Biochemist: The target is a DUF3168 domain-containing protein from Microbacterium.

Target sequence: MKDSELKTRLCEILGAIDDFAWNPTTPYTGAEVAVFFGAIDDAPDRAVGVRLYGGSDDDDLKARKAQIWVRGARGVRGSADDIADAVFTRFDKLSREGGILGIRRESMSDQGADDSDRDLRAENYTITLDNEEALQ

Starting nanobody, numbered sequentially like the target: EVQLVESGGGLVQPGGSLRLSCAASGFYFGLWKMSWVRQAPGKGLEWIGRISVKGNTKYNPSLKSLVTISRDNSKNTLYLQMNSLRAEDTATYYCARGTGGPLAISYWGQGTTVTVSS

A model of the two together, with the target as the first chain:
Amino acid sequence: MKDSELKTRLCEILGAIDDFAWNPTTPYTGAEVAVFFGAIDDAPDRAVGVRLYGGSDDDDLKARKAQIWVRGARGVRGSADDIADAVFTRFDKLSREGGILGIRRESMSDQGADDSDRDLRAENYTITLDNEEALQ
Amino acid sequence: EVQLVESGGGLVQPGGSLRLSCAASGFYFGLWKMSWVRQAPGKGLEWIGRISVKGNTKYNPSLKSLVTISRDNSKNTLYLQMNSLRAEDTATYYCARGTGGPLAISYWGQGTTVTVSS
């Protein structure tokens, strides 16, 4: 599985969360948490971004490191925390799905608030990959 | 392999009712939002509605009174109940695995045809 395919797969999985949406080709117009491939746009306020930043290609085990950027609602303390918790809960349920054997959270980081008073978090995960996709 | 297979289509008289089923396999059905979409002959795609992982539904406002979406996660099956069918409801009906807005679809079903005619 290519790294760009993994990023897309993670975006789709995050879009499966009830309060989240992954719209790869259409604008975000709803109230859901918007999922982004990489960098988060300035709108909507509630958003996550998926970035890969490391890993290994060992013969026995392929791994990737993913960072999930999280941005909460403007002026709402706890919004980013709730979003990060939802991401963790969904990723913690992953087992042998779409070429992903599992995902483990490695660290959680509060990044303060941006200039628009939206809390930010950086959530780091290690992803263990299958040598073959389990399903197409 | 992800598969979505619709069934229950066919010929129905105006004013009748029909229940479509969608059998899902190859993924953890209970962890995904599911949608119904239709395409009338010679027309574009029309979103019917979505059911969330927790079972909450959202419908196209123009169809809300005519349709009900449900799911049975123990049977990996999605359902569409349609009532008071009209000739304009003649279409191919698709089960779909959704990720976002109405037409944000990660996998499409094969489709089943419903014909509403006297």

Structural biologist: All structures here are predicted, and each substitution's effect is inferred from the modelled interface rather than measured.

Biochemist: What does Ser106Gly do in the binder's CDR3?

Structural biologist: The variant is expected to be a much weaker binder. Ser106 rests against the target's Glu12, and with glycine the nanobody can no longer be placed reliably. Losing the side chain could both remove that contact and loosen the loop. Serine stays.

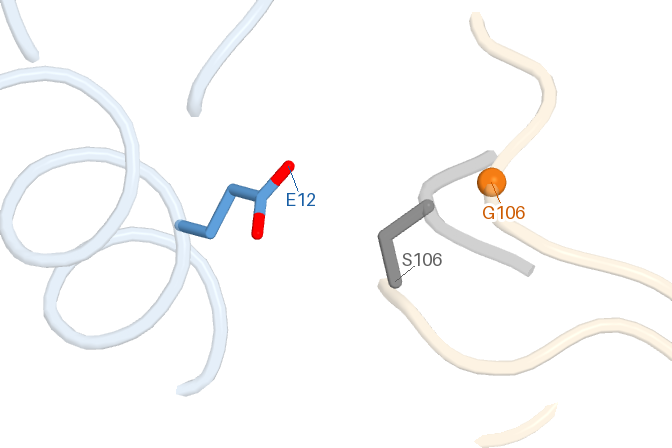
Ser106Gly is laid onto the earlier design's pose, with the old side chain in gray, the new residue in orange and target Glu12 in blue. Throughout, dashed lines are the polar contacts of just the one model drawn; the description keeps to bonds found in a majority of the models.

Biochemist: How about Tyr28Thr, in CDR1?

Structural biologist: That substitution is computed to be favorable, and it enters the working design. Tyrosine hydrogen-bonds to the backbone of target Ser95 and lies against Glu97, whereas threonine only grazes Glu97. The contacts therefore don't explain the gain, although the bulky ring may be awkward to accommodate beside this target loop.

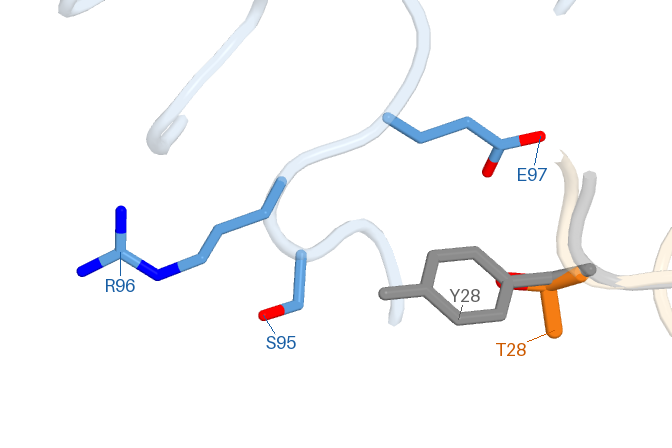
Tyr28Thr is shown with target Ser95, Arg96 and Glu97.

Biochemist: What happens with Gly98Ala, in CDR3?

Structural biologist: This design is expected to be a stronger binder, so Ala98 is carried forward with Thr28. Neither glycine nor alanine keeps a consistent contact with the target, which suggests an indirect effect. Alanine restricts the backbone more than glycine and might steady the loop next to binder Thr99.

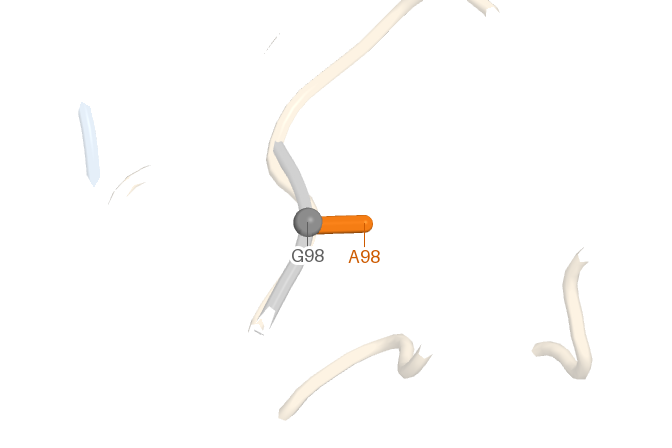
Gly98Ala is shown with no target residue near enough to draw.

Biochemist: And Thr99Leu, one position along?

Structural biologist: It is computed to be strongly unfavorable. Thr99 sits against target Glu12 and Trp22, and hydrogen-bonds to the Trp22 backbone through both its own backbone and its hydroxyl. With leucine, no dependable binding arrangement emerges. Leucine is larger and has no hydroxyl, so it probably disrupts that close pairing.

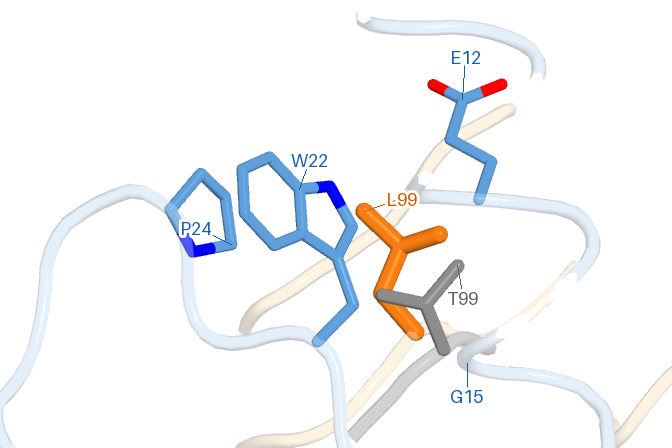
Thr99Leu is shown among target Glu12, Gly15, Trp22 and Pro24.

Biochemist: Staying in CDR3, how does Gly100Lys fare?

Structural biologist: The result is expected to be a far weaker binder than the working design. Gly100 only brushes target Ala21, Trp22 and Asn23, yet lysine leaves the binder's placement uncertain. The loop may pass too close to the target for a long side chain, or need a backbone shape that glycine adopts more easily.

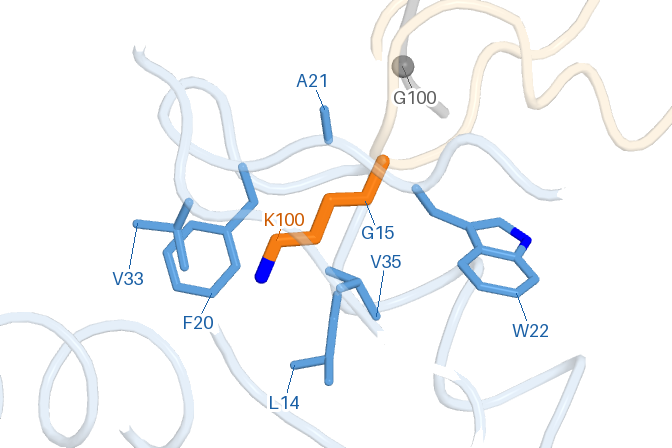
Gly100Lys is laid onto the earlier design's pose near target residues including Phe20, Ala21 and Trp22.

Biochemist: What about Ala104Lys, further along that loop?

Structural biologist: This is also computed to be highly unfavorable. Ala104 makes glancing contact with target Trp22, Asn23 and Pro24, and the lysine variant has no well-defined position on the target. A methyl group plausibly fits here, where a long, charged chain would be crowded or lose its surrounding water.

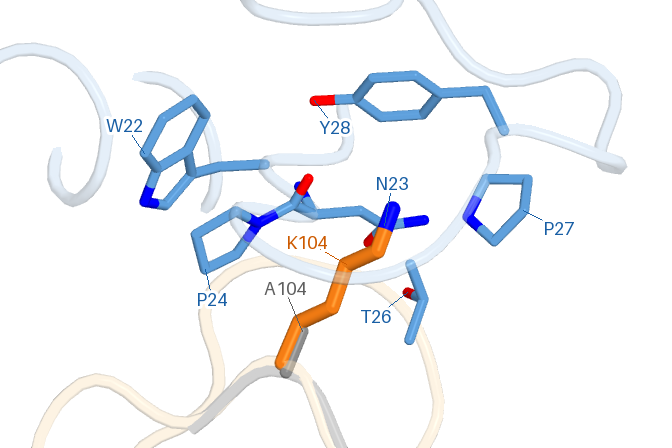
Ala104Lys is laid onto the earlier design's pose near target residues including Trp22, Asn23 and Pro24.

Biochemist: Lys33Glu reverses a charge in CDR1. What follows?

Structural biologist: That variant is expected to be a much weaker binder. Lys33 donates hydrogen bonds to the backbone of target Gly15, Ile17 and Phe20, and lies along Ala16 and Asp18. With glutamate, the complex cannot be modelled with confidence. Lysine's ammonium group suits backbone carbonyls at the end of a helix, while a carboxylate cannot donate those bonds and may be repelled by Asp18.

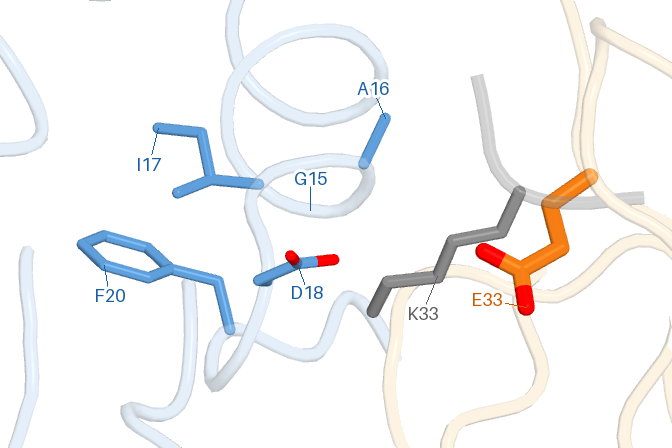
Lys33Glu is shown with target Gly15, Ala16, Ile17, Asp18 and Phe20.

Biochemist: In CDR2, what comes of Val53Tyr?

Structural biologist: The substitution is computed to be very unfavorable. Val53 touches target Asp18 and offers it a backbone hydrogen bond. Tyrosine lies against Ile17 and Asp18 but loses that bond. Binder Ser52 gains a hydrogen bond to Asp18, while the backbone bonds from binder Lys54 to Asp18 and binder Leu31 to target Arg90 disappear. The ring seems to shift the fit beyond its own site.

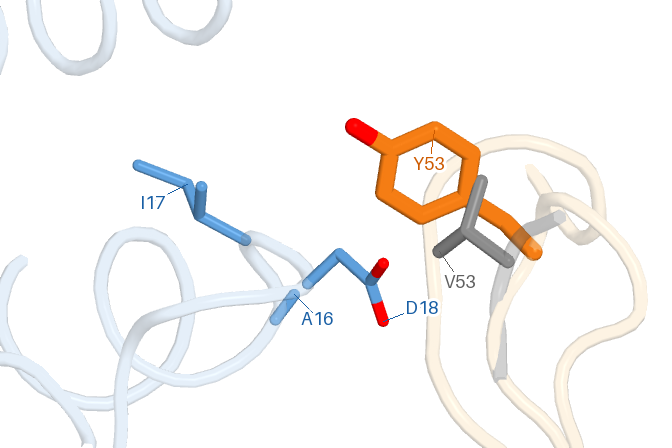
Val53Tyr is shown beside target Ala16, Ile17 and Asp18.

Biochemist: How does the trial of Phe27Lys, in CDR1, turn out?

Structural biologist: The design is expected to be a weaker binder. Phe27 leans on target Glu97, but lysine finds no lasting contact, despite its complementary charge. Binder Thr28 now settles against Glu97, while binder Trp32 loses its hydrogen bond to that residue. The phenyl ring may help position CDR1.

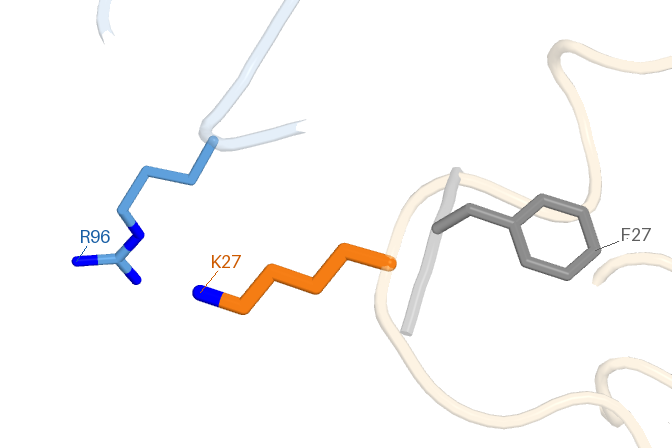
Phe27Lys is shown near target Arg96, with the old binder laid onto the new pose.

Biochemist: And Leu31Asn, in the same loop?

Structural biologist: It is computed to be unfavorable by a wide margin. Leu31 nestles against target Arg90 and Lys93, and its backbone hydrogen-bonds to Arg90. Asparagine merely skims Ala16 and Arg90, and binder Phe27 loses contact with target Glu97. Leucine probably matches the hydrocarbon stretches of those long basic side chains better than a polar amide does.

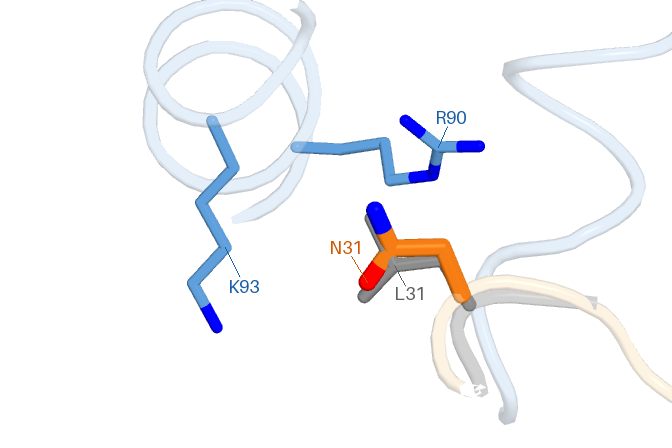
Leu31Asn is shown with target Arg90 and Lys93.

Biochemist: Back in CDR3, what does Ser106Tyr give?

Structural biologist: This one is expected to be a far weaker binder. Serine's contact with target Glu12 gives way to a complex with no reliable orientation. Tyrosine keeps a hydroxyl but carries it on a large ring. Taken with the glycine result, that suggests the position needs a side chain, but a small one.

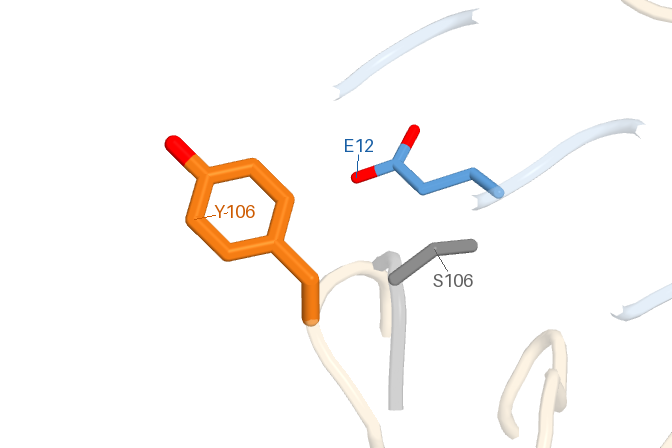
Ser106Tyr is shown next to target Glu12.

Biochemist: What is the prediction for Thr99Glu?

Structural biologist: Glutamate is computed to be strongly unfavorable. Where threonine contacts target Glu12 and pairs with the Trp22 backbone, this variant yields no trustworthy docking. Its side chain is polar, but it cannot replace a hydroxyl as a hydrogen-bond donor, and it would bring negative charge close to Glu12.

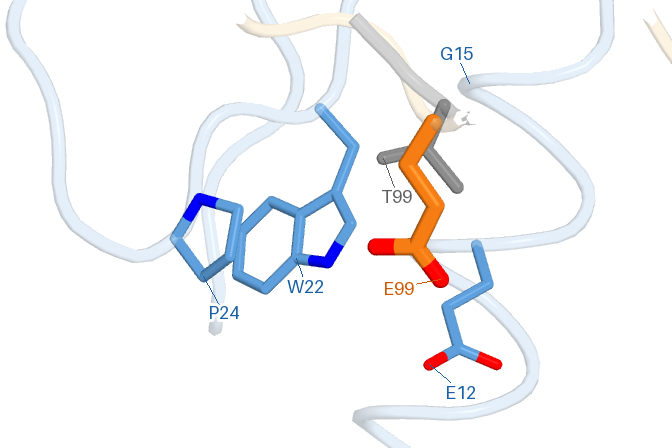
Thr99Glu is laid onto the earlier design's pose with target Glu12, Gly15, Trp22 and Pro24.

Biochemist: And with Thr99Gly?

Structural biologist: The nanobody is again expected to be a much weaker binder, and its placement is uncertain. Glycine could in principle keep the backbone pairing with target Trp22, but it gives up the hydroxyl bond and the side-chain packing. Bulk alone therefore can't explain this position. All three replacements lack threonine's hydroxyl and beta-branched shape, and either could matter.

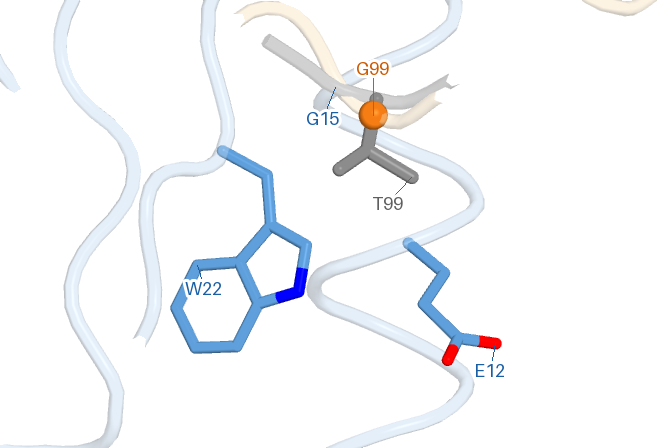
Thr99Gly is shown with target Glu12, Gly15 and Trp22.

Biochemist: How does Ser106Gly behave now that the working design has Thr28 and Ala98?

Structural biologist: It is still computed to be highly unfavorable. This time the complex can be placed, but glycine makes no stable contact where serine meets target Glu12. Binder Phe27 also loses its packing with target Glu97, as does binder Val53 with target Asp18. Serine may thus help seat the nanobody as a whole.

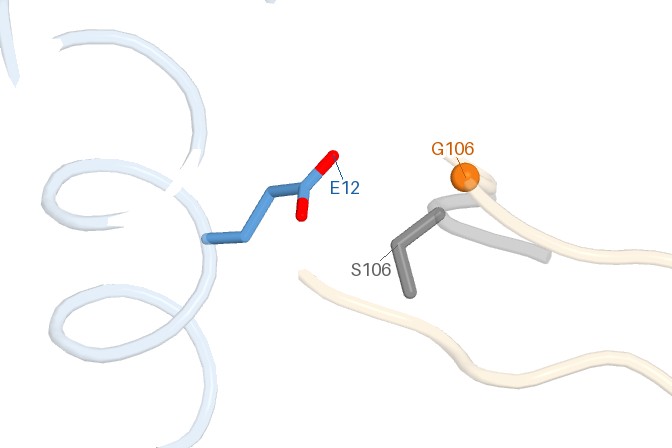
Ser106Gly is shown beside target Glu12.

Biochemist: What does Thr28Gln do in CDR1?

Structural biologist: The variant is expected to be a stronger binder and becomes the working design. With Ala98 present, Thr28 hydrogen-bonds to target Glu97. Glutamine reaches the backbone of target Lys93 and Ser95 with hydrogen bonds, lies against Glu97 and bonds to it through its own backbone. Binder Trp32 gains packing against Glu97 too. A longer, flexible arm ending in an amide seems well suited to this stretch of target backbone.

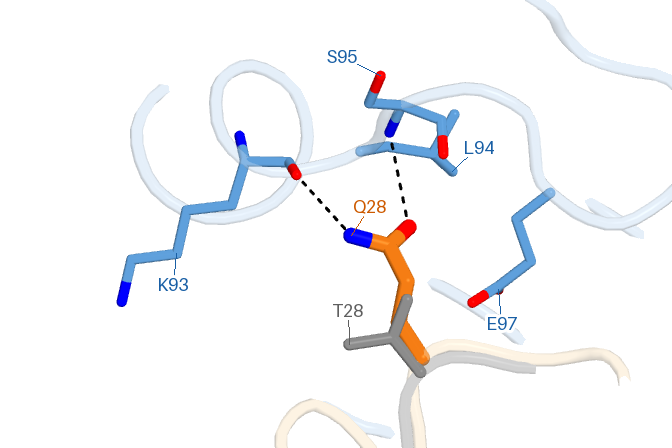
Thr28Gln is shown with target Lys93, Leu94, Ser95 and Glu97.

Biochemist: Which design comes out best overall?

Structural biologist: The one that differs from the start by Tyr28Gln and Gly98Ala. It is expected to be a much stronger binder than the starting nanobody, although its interface is predicted with only moderate confidence.

Its sequence is: EVQLVESGGGLVQPGGSLRLSCAASGFQFGLWKMSWVRQAPGKGLEWIGRISVKGNTKYNPSLKSLVTISRDNSKNTLYLQMNSLRAEDTATYYCARATGGPLAISYWGQGTTVTVSS

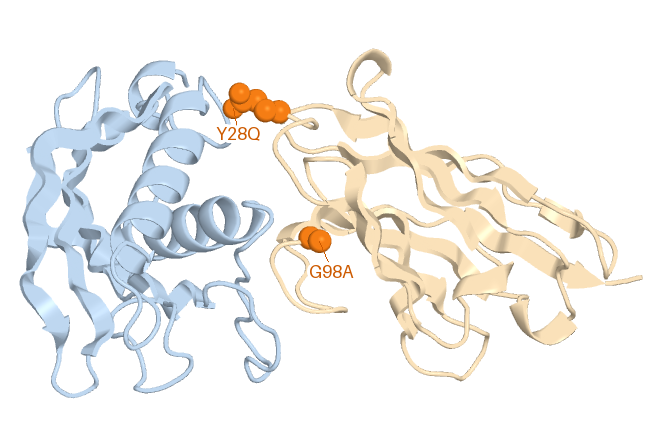
The whole final complex shows the target in pale blue and the binder in pale orange, with the side chains from Tyr28Gln and Gly98Ala as orange spheres.

Biochemist: So what does this target want from a binder?

Structural biologist: The predictions favor hydrogen bonds to the target's backbone: from a glutamine at binder position 28 to Lys93 and Ser95, a lysine at 33 to Gly15, Ile17 and Phe20, and a threonine at 99 to Trp22. Around these they favor hydrophobic packing, with binder Phe27 on target Glu97 and binder Leu31 on target Arg90 and Lys93. Binder Trp32 spans target Glu12, Ile13, Ala16 and Glu97, though no trial varies it. A compact valine at 53 appears to let the CDR2 backbone bond to target Asp18.

In CDR3, the predictions prefer small residues: alanine at 98 and 104, glycine at 100 and serine at 106. They disfavor tyrosine at 53 or 106, lysine at 27, 100 or 104, glutamate at 33 or 99, asparagine at 31 and leucine at 99. Smaller is not always preferred, however, since glycine is computed to be unfavorable at both 99 and 106.